# Design review: a minibinder against the Gilvibacter DUF4252 domain-containing protein

Target sequence: MRSILLLLFLVLGFTTSAQTEDELKALAISQAKIACEATENSDYETLFDYTMPEVLELMGGRQNALTMMRDTMKNMESNGVSITSSEVIEMTGFAFEQDQYRCVIKNKVVVRMSPEQSTQSISHMFGIYNPELNRWYFIEGAQLNNEAVIGMILPDLKTALNIPPDERTMIDN

Starting binder sequence: MVKILKELYEIEKEEGTKPIAQFALGMFSKEIEKFFEKNADTDEADEEDEEKIIIKLAIVVALFRF

Computed backbone of the complex, before any changes:
Amino acid sequence: MRSILLLLFLVLGFTTSAQTEDELKALAISQAKIACEATENSDYETLFDYTMPEVLELMGGRQNALTMMRDTMKNMESNGVSITSSEVIEMTGFAFEQDQYRCVIKNKVVVRMSPEQSTQSISHMFGIYNPELNRWYFIEGAQLNNEAVIGMILPDLKTALNIPPDERTMIDN
Amino acid sequence: MVKILKELYEIEKEEGTKPIAQFALGMFSKEIEKFFEKNADTDEADEEDEEKIIIKLAIVVALFRF
């Protein structure tokens, strides 16, 4: 009876671990989709729930970040520049590094630049999982190649995850 | 801190990556460049002046997704 209970416990541990990673991947995709939808809807409150806290602090704290983001985006819209879509394509990376679950999510953003033209960007988000909040935080993956950004936001970061370069395409409206 | 901020500004200016981030950089560039002119001979700027530039550059970084 003791040996059977020990074996059942070990089996449950293995299956629970596999489900946990699959659940974390699904959660990352779901929360990245929430962040992208928030962006399309100018819901910067929701967007900032999934933004690296270090970025928000660099912006002078959450409330200052919200004020400045709204003002900046309003100014751009008055000049005919706006985000028309933001969507998740797929997860391209997932790893456990430095005691954190991390991911890379490929996404597409379309920006209307004028009545005649839009720009489509294919890019990648870098995500770090916070187990206390059951929440993924994201930063633009291309910023991980910028030593000044990393030095200010994530100075101890070491990752083997692949972050491909951005791809930009002009689209006629 | 001035040196680090200048490096970040020059990288963002030269990479020409995202439309929204580039628009925001253009909006802030005159103030940022005045700050670098004022502090050309020092790495220690007034703390309030540095904070304003840090916030503007952080907004550009946050908008880099677009």
């Amino acid at each position: 009876m003791r040996s059977i209970l020990l074996l059942l416990f070990l089996v449950l541990g293995f299956t629970t671990s596999a489900q946990t990673e699959d659940e974390l991947k699904a959660l990352a995709i779901s929360q990245a989709k929430i962040a992208c939808e928030a962006t399309e809807n100018s819901d910067y409150e929701t967007l900032f729930d999934y933004t690296m806290p270090e970025v928000l602090e660099l912006m002078g704290g959450r409330q200052n970040a919200l004020t400045m983001m709204r003002d900046t985006m309003k100014n751009m819209e008055s000049n005919g520049v706006s985000i028309t879509s933001s969507e998740v394509i797929e997860m391209t990376g997932f790893a456990f590094e430095q005691d954190q679950y991390r991911c890379v999510i490929k996404n597409k953003v379309v920006v209307r630049m004028s009545p005649e033209q839009s720009t489509q960007s294919i890019s990648h988000m870098f995500g770090i999982y916070n187990p206390e909040l059951n929440r993924w935080y994201f930063i633009e993956g291309a910023q991980l190649n910028n030593e000044a950004v990393i030095g200010m936001i994530l100075p101890d970061l070491k990752t083997a995850l692949n972050i491909p370069p951005d791809e930009r395409t002009m689209i006629d409206n | 801190m001035v040196k680090i901020l200048k490096e970040l500004y020059e990288i963002e200016k030269e990479e020409g990556t995202k439309p929204i981030a580039q628009f925001a950089l253009g909006m802030f560039s005159k103030e940022i460049e005045k700050f670098f002119e004022k502090n050309a001979d020092t790495d220690e700027a007034d703390e309030e002046d540095e904070e304003k530039i840090i916030i503007k550059l952080a907004i550009v970084v946050a908008l880099f997704r677009f």

All structures and binding effects were predicted computationally rather than measured.

## 1. I4L/F28D/I54V

The starting design served as the first reference. Its Ile4 and Phe28 only grazed target Ala148 and Thr72, respectively, while Ile54 in helix 3 rested against target Leu58.

Together, the changes were predicted to weaken binding and were not kept. The variant could not be placed reliably on the target, so no contacts explained the loss or tied it to one change.

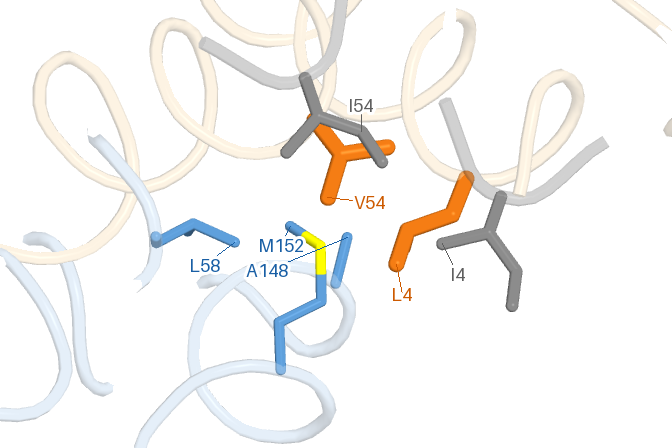
I4L and I54V overlaid on the reference pose near target Leu58, Ala148 and Met152, with old side chains gray, new ones orange and target residues blue. These views use one predicted model apiece and draw its polar contacts as dashes; the discussion ignores those that don't recur across predictions.

## 2. I59L

Binder Ile59, in helix 3, lay against target Met59 and Met68. Computed binding went up with leucine, and this variant became the reference.

Leu59 retained both contacts and also reached target Met69 and Thr72. Leucine branches farther from the backbone than isoleucine, which probably suited both the helix and this methionine-rich surface. Elsewhere, binder Ile4 and Arg65 picked up target Met152 and Met125, respectively, while binder Ala62 lost target Met59.

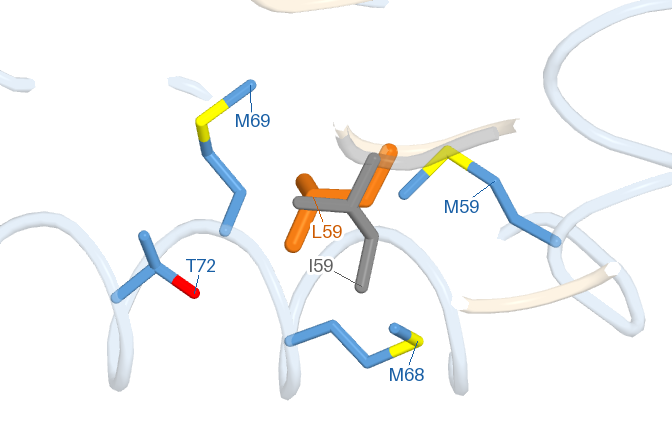
I59L beside target Met59, Met68, Met69 and Thr72.

## 3. F64S

At the end of helix 3, binder Phe64 held its ring against two polar target residues, Glu140 and Gln143. Serine was predicted to strengthen binding greatly, and it joined I59L in the reference.

Ser64 still touched both residues and added a hydrogen bond to Gln143. A small hydroxyl side chain likely matched this polar patch better than a bulky hydrophobic ring. Binder Ile20 also gained target Met73, and binder Phe66 gained target Leu47, suggesting a closer fit nearby.

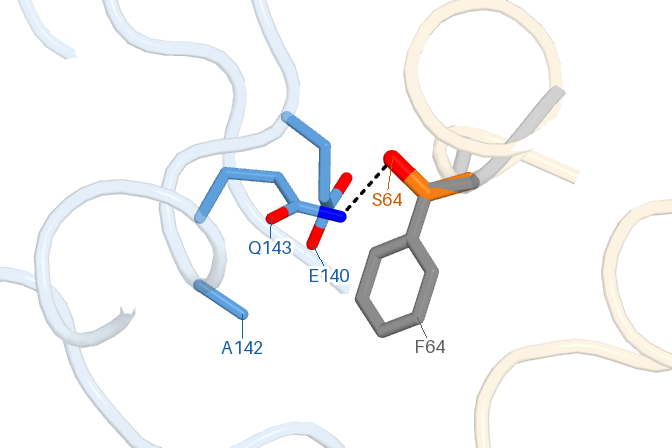
F64S with target Glu140, Ala142 and Gln143.

## 4. I11K/K18N/M27S

Binder Lys18, in the loop after helix 1, formed salt bridges with target Glu140 and Asp166, hydrogen-bonded to Ser123 and touched Ser121. Binder Ile11 met target Asn146, and binder Met27 met target Thr72 and Asn75.

Computed binding went down, so the reference stood. Lys11 preserved the Asn146 contact, but Asn18 only brushed target Arg168, and Ser27 scarcely reached Asn75. Losing the lysine's polar network was a plausible cause, although that change was not tested alone.

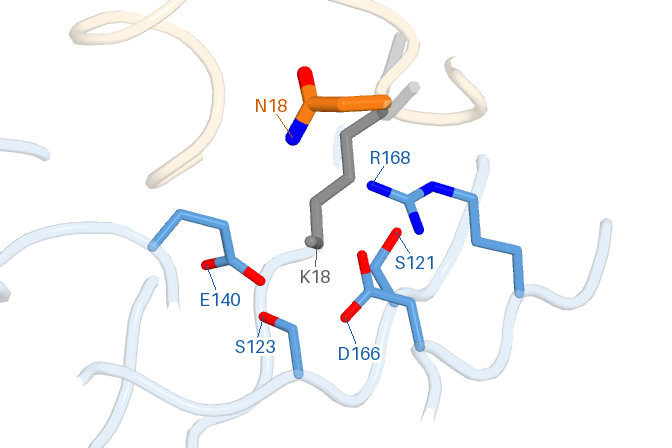
K18N among target Ser121, Ser123, Glu140, Asp166 and Arg168.

## 5. F28E/L59A/F66I

The binder's terminal Phe66 sat among target Thr39, Leu47, Ile83 and Val109. Binder Leu59 covered target Met59, Met68, Met69 and Thr72, the last of which binder Phe28 skimmed.

This combination was predicted to weaken binding sharply and was discarded. Glu28 made no lasting contact, and Ala59 gave up nearly all of the leucine's packing. Ile66 traded target Val109 for Met69, and binder Lys18 lost its salt bridge to target Asp166. Reduced hydrophobic packing probably contributed, but the three effects could not be separated.

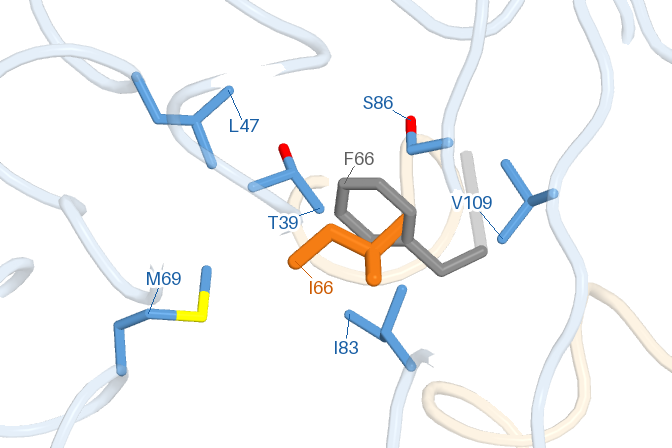
F66I with target Thr39, Leu47, Met69, Ile83, Ser86 and Val109.

## 6. I11L/I20R/F66W

Binder Ile20, in helix 2, nestled against target Met73, Met76, Ile83 and Val111. Binder Phe66 shared Ile83 and also touched target Thr39, Leu47 and Val109, while binder Ile11 contacted target Asn146.

Computed binding fell steeply, and the reference was retained. No dependable bound arrangement emerged. Placing a charge and a larger ring in adjoining hydrophobic sites may have disrupted the fit, though there were no contacts to confirm this.

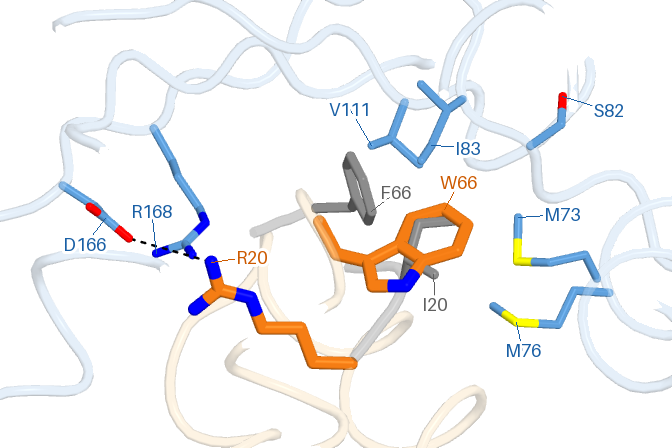
F66W and I20R shown with target residues including Met73, Met76, Ile83 and Val111.

## 7. I54L

In helix 3, binder Ile54 leaned on target Leu58 alone. Leucine left computed binding about the same and was not adopted.

Leu54 reached both Leu58 and target Met152, but binder Leu5 lost its own contact with Met152. The exchange may have evened out, and new contacts elsewhere with target Ala148 and Val149 brought no evident benefit.

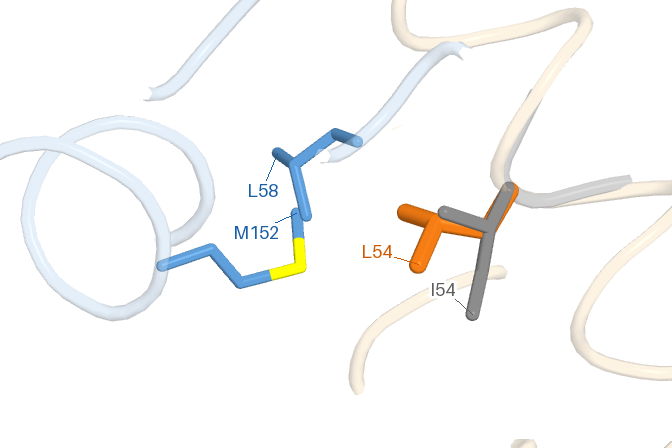
I54L near target Leu58 and Met152.

## 8. K18Q/A45D/R65Q

All three changes lay in binder loops. Lys18 paired with target Glu140 and Asp166 and contacted Ser121 and Ser123. Binder Arg65 lay along target Met125 and Glu140, whereas binder Ala45 had no consistent partner.

The variant was predicted to weaken binding and was set aside. Gln18 hydrogen-bonded to Asp166 but could form no salt bridge, Gln65 made only glancing contacts, and Asp45 stayed off the interface. Removing two positive charges beside Glu140 was the likeliest explanation, with neither change isolated.

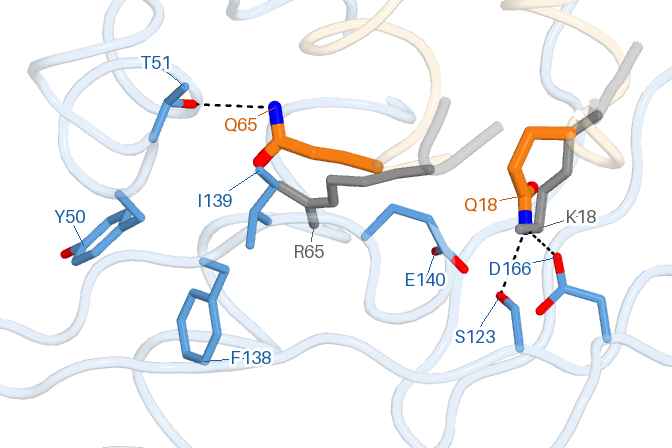
R65Q and K18Q with target residues including Ser123, Ile139, Glu140 and Asp166.

## 9. I54W

Binder Ile54, the neighbor of target Leu58, was replaced with a large aromatic residue. Predicted binding hardly moved, and isoleucine stayed.

Trp54 contacted target Met152 instead of Leu58, while binder Ile4 and Leu5 both lost Met152. As with leucine, the change seemed to redistribute hydrophobic packing at a tolerant position without improving it.

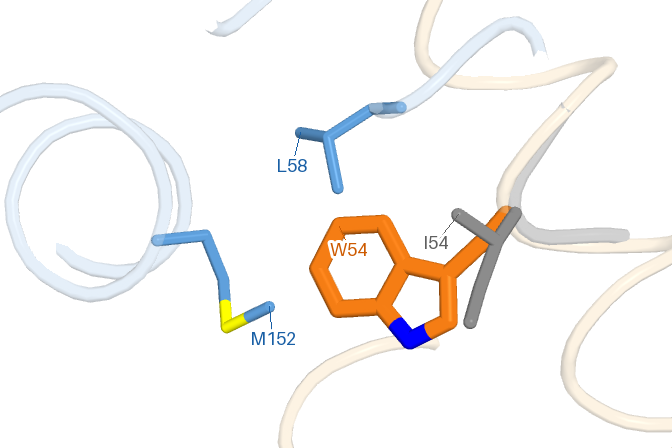
I54W near target Leu58 and Met152.

## 10. I20Q

This change put a polar amide where binder Ile20 touched target Met73, Met76, Ile83 and Val111. Computed binding held roughly level, and the reference did not change.

Gln20 kept only Met76, and the binder also lost Lys18's salt bridge to target Asp166 and Phe66's contact with target Val109. Gains elsewhere, including a hydrogen bond from binder Thr17 to Asp166, may have compensated, but the contacts did not fully explain the tolerance.

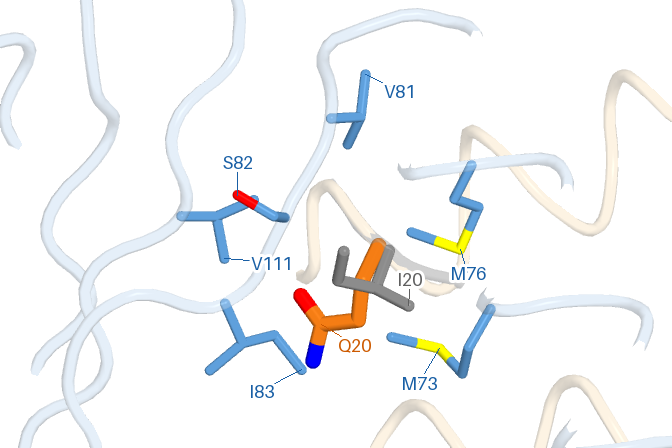
I20Q with target residues including Met73, Met76, Ile83 and Val111.

## 11. F23I

Binder Phe23, in helix 2, lay across target Met76, Asn79 and Val81. Isoleucine was predicted to strengthen binding, and the change was carried forward.

Ile23 retained the hydrophobic Met76 and Val81 and released the polar Asn79. The smaller side chain may have let the helix settle more comfortably. Binder Thr17 also gained a hydrogen bond to target Asp166, and binder Glu7 came against target Ala148.

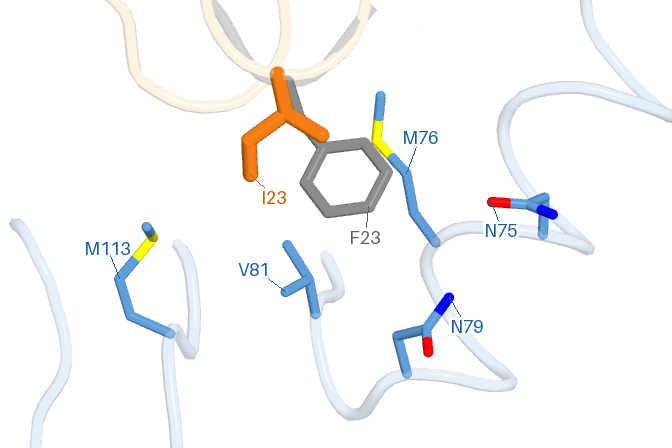
F23I beside target Asn75, Met76, Asn79, Val81 and Met113.

## 12. E7L/G16L/I55Q

Binder Glu7, in helix 1, touched target Ala148 and sat near the like-charged Glu147. The binder's loop residue Gly16 had no stable contact, and its Ile55, in helix 3, rested on target Met59 and Met68.

Computed binding rose, and all three changes entered the reference. Leu7 lay against Glu147 and Ala148, while Leu16 just brushed target Gln143. Gln55 kept both methionine contacts and added a hydrogen bond to target Asn64. Relief of charge repulsion and the new bond could each have helped, but their shares remained unknown.

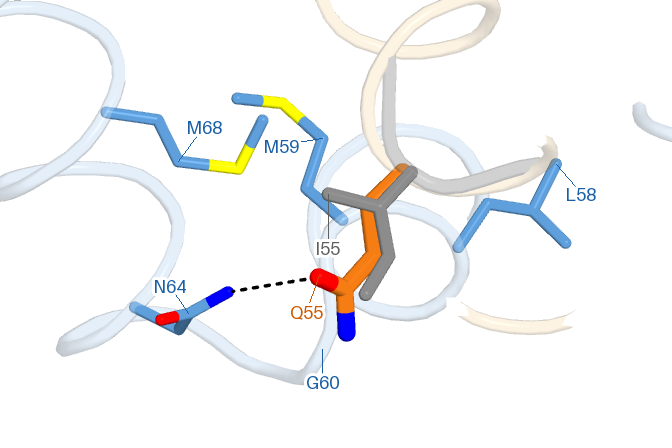
I55Q with target Leu58, Met59, Gly60, Asn64 and Met68.

## 13. I11V/E12N/F66L

In binder helix 1, Ile11 touched target Asn146 and Glu12 hydrogen-bonded to target Gln143. Binder Phe66 occupied the site lined by target Thr39, Leu47, Ile83 and Val109.

The changes made little difference to predicted binding and were not retained. Val11 and Asn12 preserved the earlier interactions, while Leu66 touched target Thr39, Met73 and Ile83. New hydrogen bonds to target Tyr50, Thr51 and Arg168 may have balanced losses that included the Asp166 salt bridge and the Asn64 hydrogen bond.

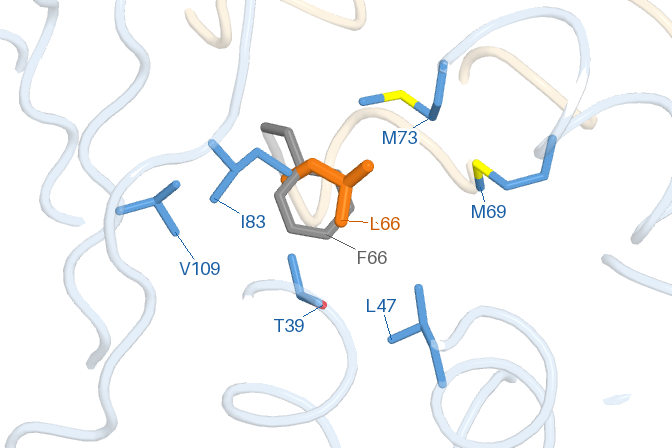
F66L among target Thr39, Leu47, Met69, Met73, Ile83 and Val109.

## 14. Q55E

Binder Gln55 lay over target Met59 and Met68 and hydrogen-bonded to Asn64. With glutamate, computed binding was essentially unchanged, so glutamine remained.

Glu55 reproduced all three interactions. Both side chains have similar reach and can accept a hydrogen bond, which apparently mattered more here than charge.

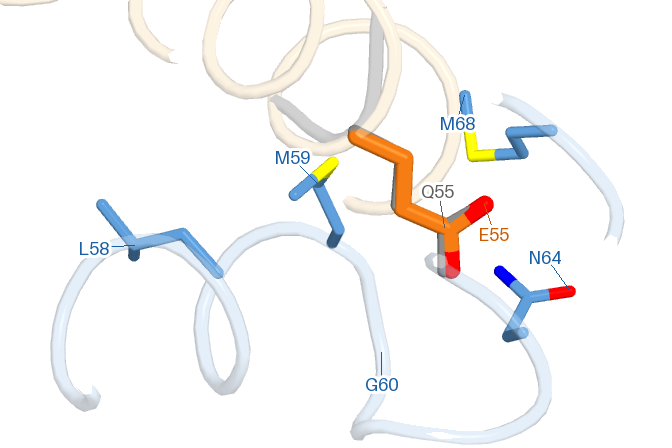
Q55E with target Leu58, Met59, Gly60, Asn64 and Met68.

## 15. I11M

Binder Ile11 had a single partner, target Asn146. Methionine was predicted neither to strengthen nor to weaken binding appreciably, and it was not carried forward.

Met11 kept that contact and added none. Along with the valine-containing variant, this suggested a position with loose requirements for shape.

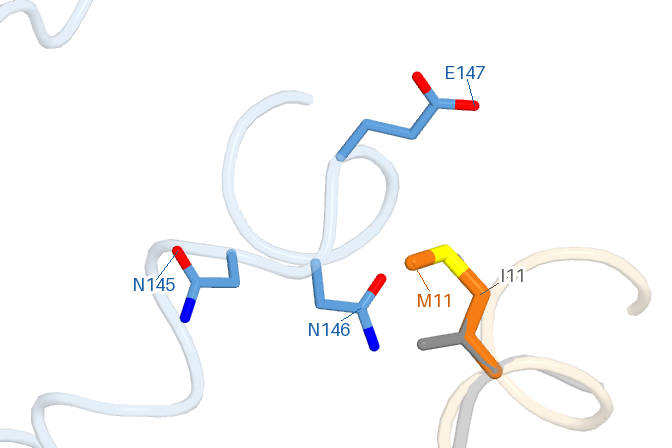
I11M beside target Asn145, Asn146 and Glu147.

## 16. A58R

Binder Ala58, in helix 3, set its methyl group against target Leu58 and Met59. Arginine sent computed binding far down and was rejected.

Arg58 kept only Leu58, and binder Ile4 lost target Ala148, Gly151 and Met152. The long, charged side chain probably did not fit this close hydrophobic contact and shifted the binder, outweighing new contacts with target Gly60 and Val149.

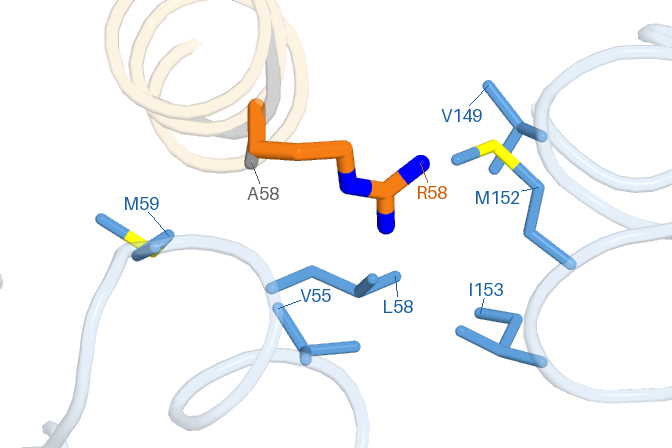
A58R among target Val55, Leu58, Met59, Val149, Met152 and Ile153.

## The final design and what the target wants

Variant 12 was the best overall. It carried E7L/G16L/F23I/I55Q/I59L/F64S and was predicted to bind far more strongly than the starting design, with a confidently modelled interface.

Final binder sequence: MVKILKLLYEIEKEELTKPIAQIALGMFSKEIEKFFEKNADTDEADEEDEEKIIQKLALVVALSRF

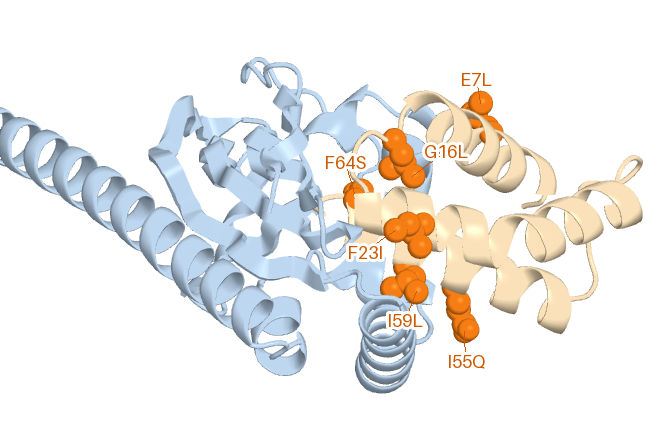
The final complex, with the target pale blue, the binder pale orange and side chains that differ from the start as orange spheres.

The predictions favored well-fitted aliphatic side chains against the target's methionine-rich helices and polar partners around its Glu140, Gln143 and Asp166. Single changes gave the clearest support to binder Leu59 and Ile23 for hydrophobic packing, Ser64 for a small hydrogen-bonding group, and Ala58 for a close fit.

Combined changes suggested keeping the binder's Lys18 and Arg65 positive, position 7 uncharged near target Glu147, and phenylalanine or leucine at position 66. Glutamine and glutamate served equally at binder position 55, while positions 11 and 54 accepted several hydrophobic shapes and position 20 tolerated glutamine.

The predictions most clearly disfavored arginine at binder position 58 and phenylalanine at 64. Less certainly, because these came with other changes, they argued against trimming Leu59 to alanine, neutralizing Lys18, or combining Arg20 with Trp66.